# Substitutions in a minibinder against a bacterial DUF937 protein

A tyrosine on a helix of the target, a bacterial DUF937 domain-containing protein, marked the site approached by a 78-residue minibinder. Around it lay a mix of charged side chains and aliphatic patches. All structures and effects described here came from computational prediction, and none was confirmed by experiment.

Target sequence: MGILDELIGGGQRQKEYRDFVDRYEQGDPSQGYSDQEVLKRYGDVSHAVPPDQYAQAAIVALGKLSPEERAAFVKMLQERATARGVALPGQVAPEPKELGEVLTDLHGKPGQLRDILVSGDAQPQEQAQPSNPIIDMLASPQAKAVLAGIAAMLVKRVMQGSSRTA

Starting binder sequence: SLPPGVTEEQLDRLEFILEIAIITKMEEYKNAYEAGDPKAEAIRRLVESLKRDYKRGRENKDWRLLRRVLERIRASNQ

Predicted complex (target, then binder):
Amino acid sequence: MGILDELIGGGQRQKEYRDFVDRYEQGDPSQGYSDQEVLKRYGDVSHAVPPDQYAQAAIVALGKLSPEERAAFVKMLQERATARGVALPGQVAPEPKELGEVLTDLHGKPGQLRDILVSGDAQPQEQAQPSNPIIDMLASPQAKAVLAGIAAMLVKRVMQGSSRTA
Amino acid sequence: SLPPGVTEEQLDRLEFILEIAIITKMEEYKNAYEAGDPKAEAIRRLVESLKRDYKRGRENKDWRLLRRVLERIRASNQ
Repeated sequence: MGILDELIGGGQRQKEYRDFVDRYEQGDPSQGYSDQEVLKRYGDVSHAVPPDQYAQAAIVALGKLSPEERAAFVKMLQERATARGVALPGQVAPEPKELGEVLTDLHGKPGQLRDILVSGDAQPQEQAQPSNPIIDMLASPQAKAVLAGIAAMLVKRVMQGSSRTA
Repeated sequence: SLPPGVTEEQLDRLEFILEIAIITKMEEYKNAYEAGDPKAEAIRRLVESLKRDYKRGRENKDWRLLRRVLERIRASNQ
């Protein structure tokens, strides 16, 4: 019997994460949740796992994007990293495996991925609305989809493993 | 009990995060064992220690112990 089965069996928090995973898997990965929900779910789990588990989740999340969406994500990533002085490989391939390795490297450096994906020009320039200045926003729909996918895949794996080991 | 400034909601989140992290570490042990990785025994010992401390910390609502468990897991992920 696993620790999760004994400790969070009927727990409200487990139901919230199961619902989040279902929305990610059943719908458009950039829709069905707010930027704030995605950032919360991602923040809860992304640093709880080692880099190889993070990388696998990132590859799955990137694979759910179309080639065009991955290309847009790479362009945004390169532009924002350059603007912040963050070093990236000389060429960032848009394929899920290679791009997942880039995300994993950034994730391993404190604050770098968040700085690239959350702050900057997209929030104030794209929206130009006073109602948005105090809340965190993701830089693009692709960034939202990727972070949601990482969070969802990390949680899904744990919830499925807990059921099987029970 | 909880230190000043720490809420029951923060404790609940920490416990959830730790359960994810510990189950993930157990899977790392399983994978290392199956691969014949010489690090498997060290991972197994770490997992046993983490589970023991987590159970004790949760039973006693010992925030500082639970935070130390998380710090150890994060260090092992480096």

In the starting model, the binder's first helix supplied most of the interface, with F16 resting against that tyrosine, target Y17. Each step made one or more substitutions in the template, meaning the best design up to that point, and was judged against it. Substitutions always refer to the binder.

## Step 1: F16Y

F16Y was predicted to weaken binding. Binder F16 had lain against target R13 and Y17, whereas the tyrosine variant could not be placed reliably on the target. Tyrosine adds only a hydroxyl, which suggested that the site lacked either room or a hydrogen-bond partner for it.

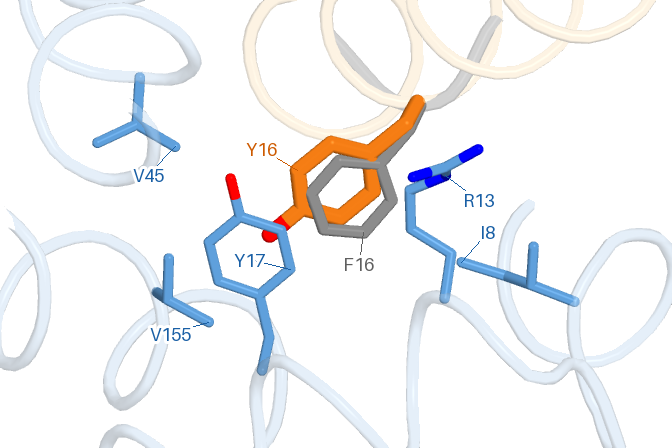
F16Y overlaid on the template's pose, with the old side chain in gray, the new one in orange and target residues, including R13 and Y17, in blue. Only one of the repeated predictions is pictured each time, with dashes for its possible hydrogen bonds; the text counts only contacts that most of the models share.

## Step 2: I17N + I73L

Together, I17N + I73L weakened predicted binding. Binder I17, in the first helix, had contacted target D44, while I73, in the third, only grazed target A48. The variant had no dependable docking arrangement. Losing nonpolar surface at position 17 was a plausible cause, but the substitutions were not tested separately.

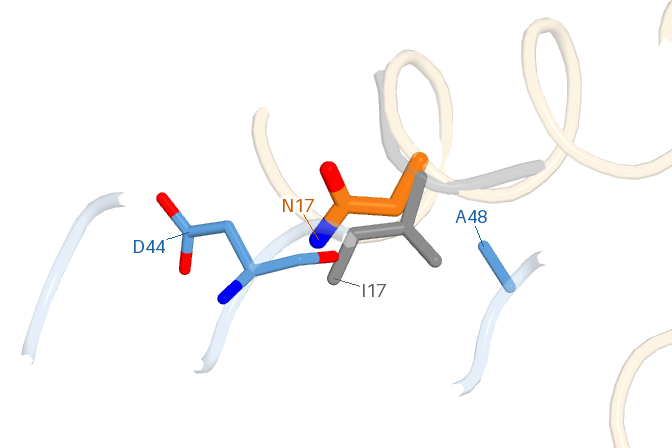
I17N superimposed on the template's pose, beside target D44 and A48.

## Step 3: F16L + R74F

Binding was predicted to weaken with F16L + R74F. The pair removed the ring facing target R13 and Y17 and added one on the third helix, where binder R74 had brushed target H47. The resulting complex was too uncertain to show which change was responsible.

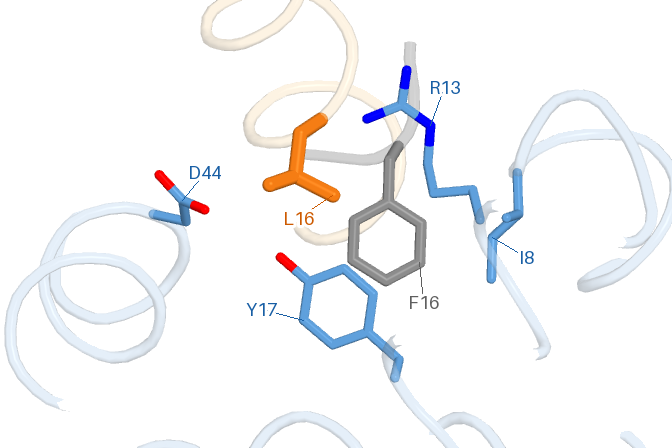
F16L with target I8, R13, Y17 and D44.

## Step 4: E27Y

E27Y left predicted binding essentially unchanged. The first-helix glutamate had only skimmed target R157 and G161, and tyrosine settled more fully against both. The added contact brought no evident benefit, so the starting design remained the template.

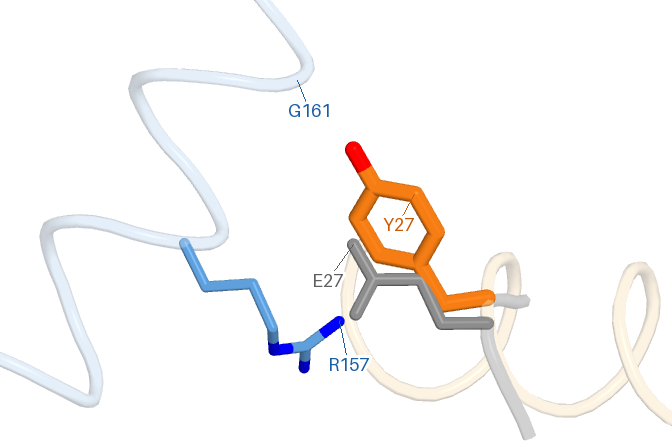
E27Y beside target R157 and G161.

## Step 5: T24S

T24S was predicted to strengthen binding greatly. In the first helix, threonine had contacted target V49 and P50 and hydrogen-bonded to target R157. Serine stayed against V49 but bonded instead to target Q53, through both backbone and side-chain interactions. Binder N77 also gained a hydrogen bond to the backbone of target V49.

Serine keeps threonine's hydroxyl and lacks its methyl group, so the smaller residue may have let the binder settle into better hydrogen-bonding geometry. T24S was carried forward in the template.

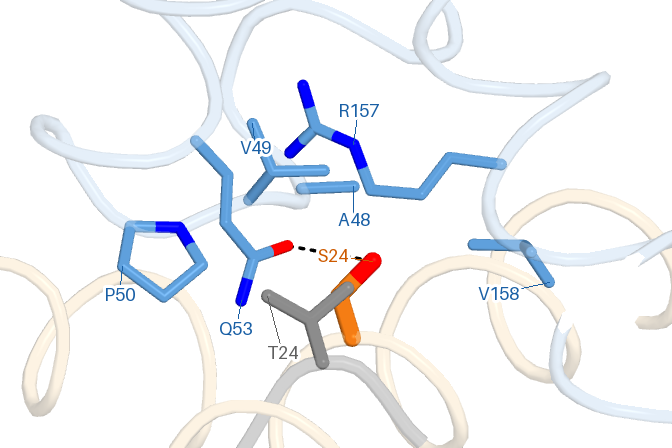
T24S among target V49, P50, Q53 and R157.

## Step 6: I17V

Shortening the side chain with I17V was predicted to weaken binding. Valine, like isoleucine, lay against target D44, so the contacts alone did not explain the loss. With one carbon fewer, it may have filled the space less completely.

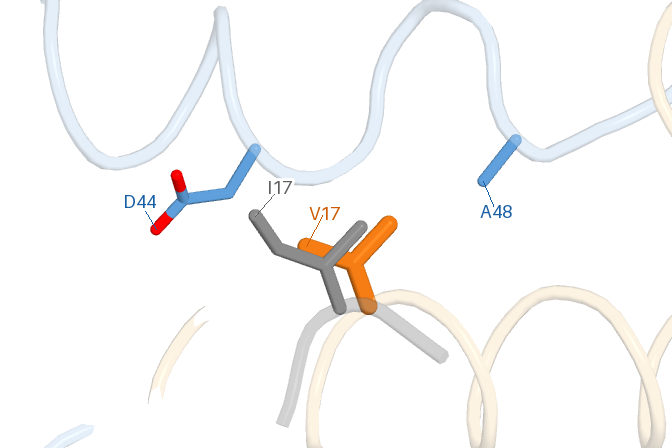
I17V next to target D44 and A48.

## Step 7: A21V + Y54I

A21V + Y54I weakened binding in the prediction. Binder position 21, in the first helix, still met target A48, and position 54, in the second, still met target L7. Elsewhere, binder I20 gained contact with target V45, but binder I23 and M26 parted from target I8 and L4, respectively. This pattern suggested a shift of the first helix, which could not be assigned to either substitution alone.

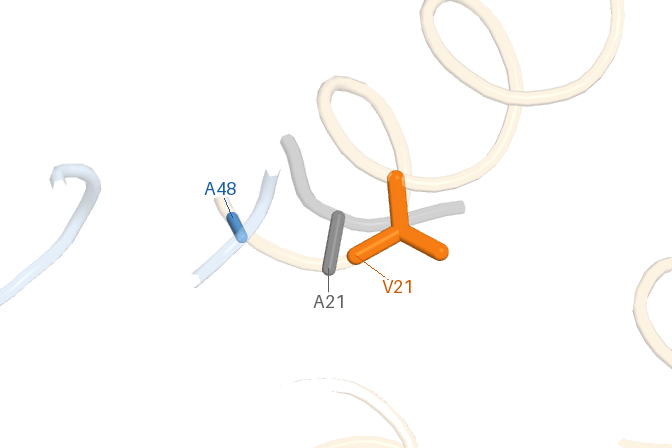
A21V facing target A48.

## Step 8: F16Y

On the template containing S24, F16Y was predicted to weaken binding severely. Phenylalanine had again rested on target R13 and Y17, and the tyrosine variant again lacked a reliable placement. The change at position 24 had apparently done nothing to accommodate a hydroxyl on this ring.

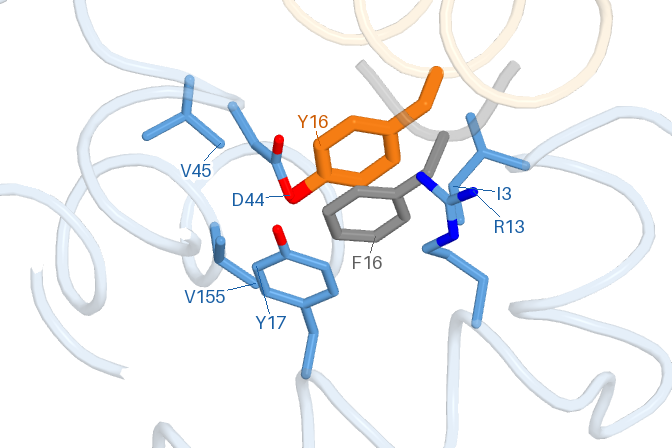
F16Y among target R13, Y17, D44, V45 and V155.

## Step 9: S24D

S24D sharply weakened predicted binding. Serine had fitted against target V49 while hydrogen-bonding to target Q53, and no trustworthy complex emerged with aspartate. A larger, charged group was probably costly to strip of water so close to a nonpolar side chain.

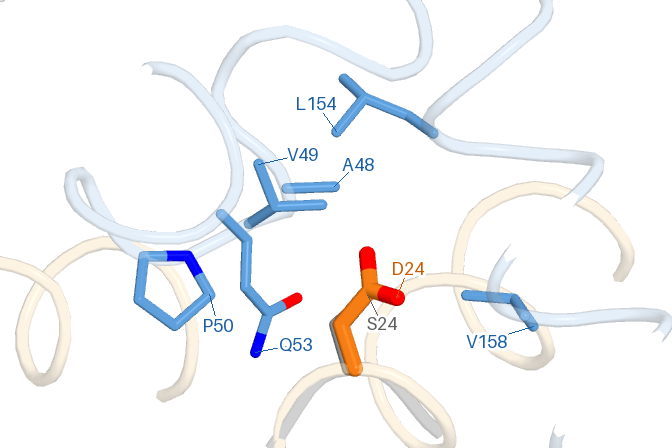
S24D overlaid on the template's pose, near target V49, P50 and Q53.

## Step 10: E19Q + R74K

The pair E19Q + R74K was predicted to strengthen binding. Binder E19, in the first helix, had touched target loop residues L7 and I8 and hydrogen-bonded to the backbone of G9. Glutamine contacted L7 and bonded to its backbone instead. On the third helix, K74 lay against target H47, which arginine had scarcely reached.

Unlike a carboxylate, an amide can donate a hydrogen bond to a backbone carbonyl, which may have suited the loop, although the lysine contact could also have contributed. Both substitutions joined T24S in the template.

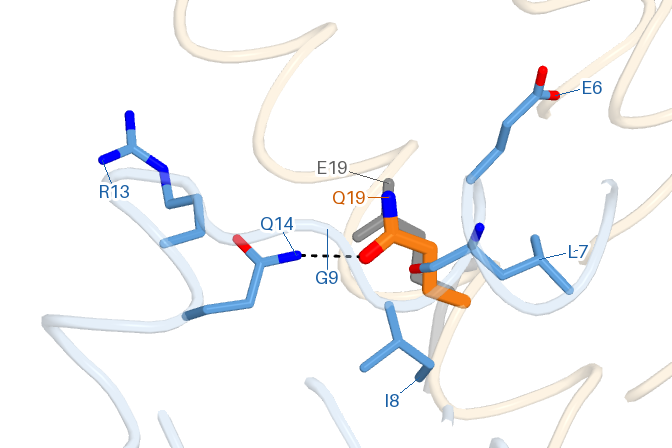
E19Q alongside target E6, L7, I8 and G9.

## Step 11: N77I

N77I was predicted to weaken binding substantially. From the third helix, asparagine had hydrogen-bonded to the backbone of target H47 and V49. Isoleucine preserved the packing against target V49 and P50, but its side chain cannot form such bonds, which probably explained the loss. Binder M26 and K74 also lost contacts, and new ones made by binder F16, Q19 and R58 did not compensate.

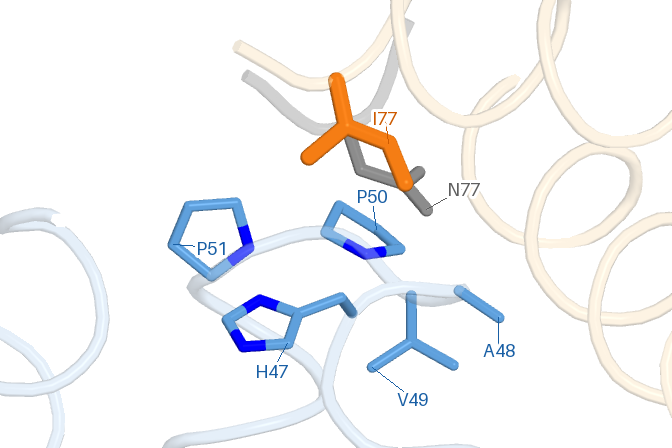
N77I beside target H47, A48, V49 and P50.

## Step 12: Y54E

Predicted binding stayed about the same with Y54E. Tyrosine had leaned on target L7, which glutamate hardly touched, and binder R13 came close to the like-charged target R13. The aromatic contact from the second helix therefore seemed dispensable, though the template kept Y54.

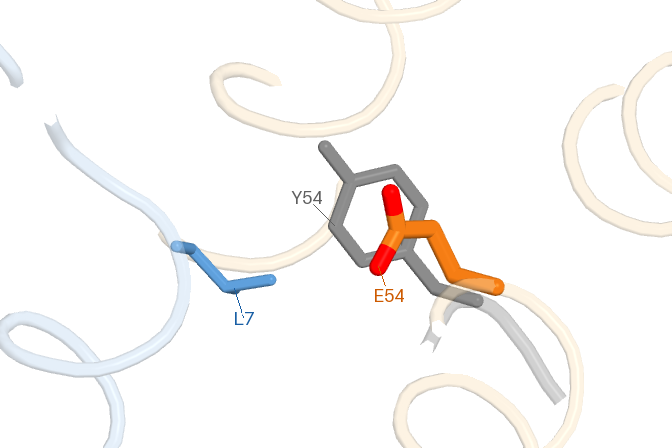
Y54E near target L7.

## Step 13: A21V

Made alone, A21V was predicted to weaken binding greatly. Valine retained alanine's contact with target A48, but the third helix engaged differently. Binder K74 moved from target H47 to A48, while binder N77 exchanged a hydrogen bond to the H47 backbone for one to that of A48 and lost its packing against V49. The branched side chain may have acted as a wedge where only a methyl group fitted.

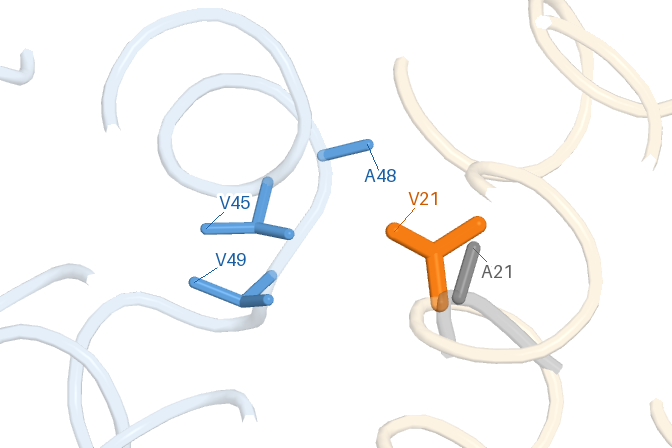
A21V with target V45, A48 and V49.

## Step 14: M26L

M26L made no appreciable difference to predicted binding. Methionine had reached from the first helix to target L4, whereas the shorter leucine made only marginal contact. That interaction appeared to contribute little, and the substitution was not retained.

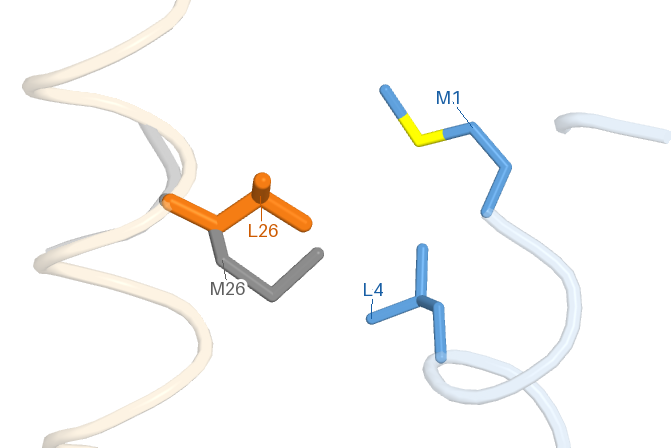
M26L near target M1 and L4.

## Step 15: A21L + S24E

Binding was predicted to weaken drastically with A21L + S24E. Binder A21 had sat against target A48, and S24 against target V49 with a backbone hydrogen bond to Q53. The variant could not be positioned with confidence. Both substitutions enlarged small residues on neighbouring helical turns, so crowding was a likely cause, possibly compounded by the new charge.

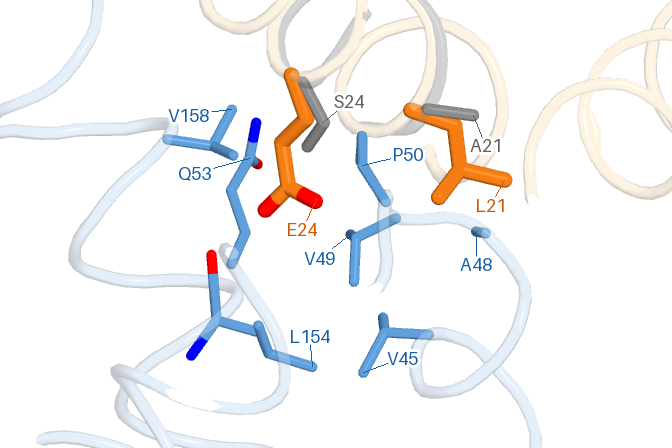
A21L + S24E superimposed on the template's pose, with target A48, V49, P50 and Q53.

## Step 16: F16I

F16I weakened predicted binding by a wide margin. Isoleucine touched the same target residues as phenylalanine, R13, Q14 and Y17. Elsewhere, binder M26 lost target L4, and binder R58 gained a hydrogen bond to the backbone of target L7. These contacts did not readily explain so large an effect, but a flat ring may have covered the arginine and tyrosine better than a branched chain could.

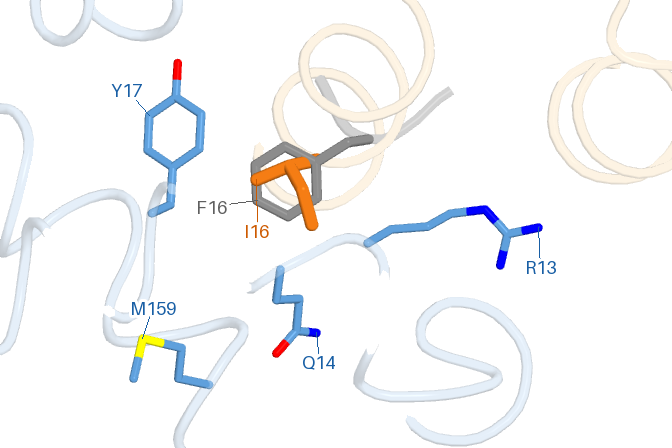
F16I against target R13, Q14 and Y17.

## Step 17: R13E

The charge reversal R13E was predicted to strengthen binding. In the binder's first helix, arginine had formed a salt bridge with target D44 while lying against the positive target K40. Glutamate bridged to K40 instead and contacted target R13, at the price of sitting near the negative D44. With lysine and arginine both close by, this patch probably suited an acidic residue better overall. R13E entered the template.

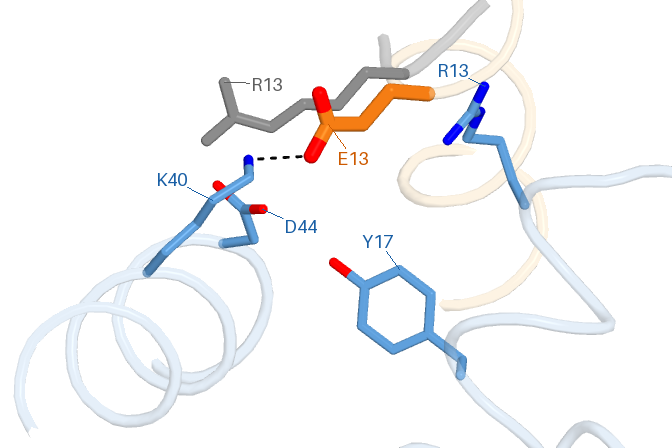
Binder R13E among target R13, Y17, K40 and D44.

## Step 18: Q19E + A21L

Q19E + A21L was predicted to weaken binding severely. Binder Q19 had hydrogen-bonded to the backbone of target L7 and A21 had met target A48, but the variant yielded no credible arrangement. The result agreed with the other enlargements of position 21, although the restored charge at position 19 may have shared the blame.

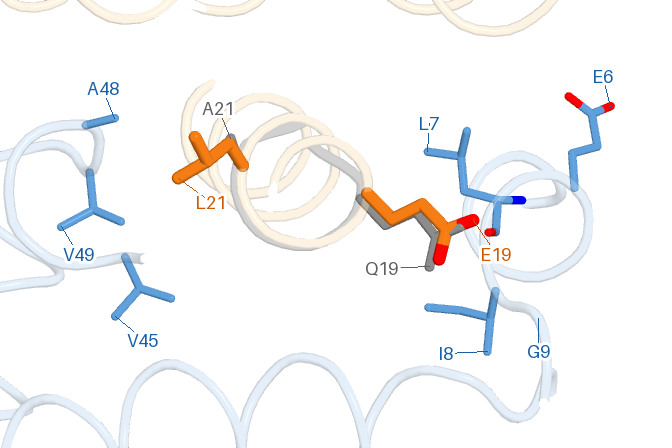
Q19E + A21L with target L7, I8, V45 and A48.

## The resulting design

The best design carried R13E + E19Q + T24S + R74K. Its interface was modelled with confidence, and it was predicted to bind far more strongly than the starting binder.

Final binder sequence: SLPPGVTEEQLDELEFILQIAIISKMEEYKNAYEAGDPKAEAIRRLVESLKRDYKRGRENKDWRLLRRVLERIKASNQ

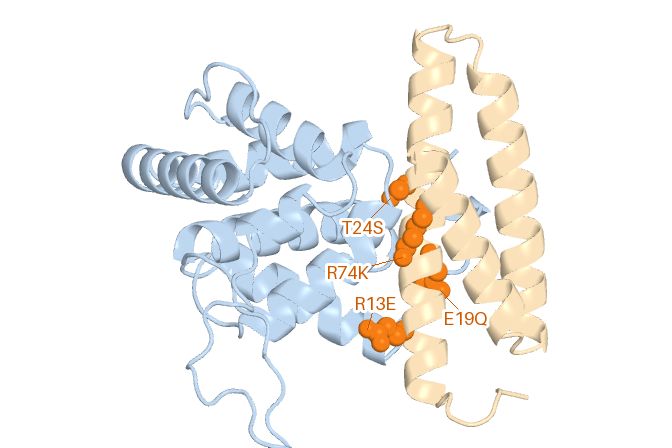
The whole final complex, with the target in pale blue, the binder in pale orange and the side chains changed by R13E + E19Q + T24S + R74K as orange spheres.

## What the target wanted from a binder

The predictions favored a first helix with small residues facing target A48 and V49: alanine at binder position 21 and serine at 24, the latter hydrogen-bonded to target Q53. They preferred phenylalanine at 16, against target R13, Q14 and Y17, and isoleucine at 17, against target D44. Binder I20 and I23 added nonpolar contact around target V158 but were never varied.

Among polar residues, the models favored glutamate at 13, paired with target K40, and asparagine at 77, bonded to the target backbone from H47 to V49. Glutamine at 19 and lysine at 74 were favored as a pair. Positions 26, 27 and 54 each tolerated a lone substitution without gain.

The predictions argued against extra bulk at 21, threonine or an acidic residue at 24, a hydroxylated ring or aliphatic chain at 16, a shorter side chain at 17 and a nonpolar replacement at 77. Overall, they favored close fit, matched charge and hydrogen bonds to the target's backbone over added hydrophobic bulk.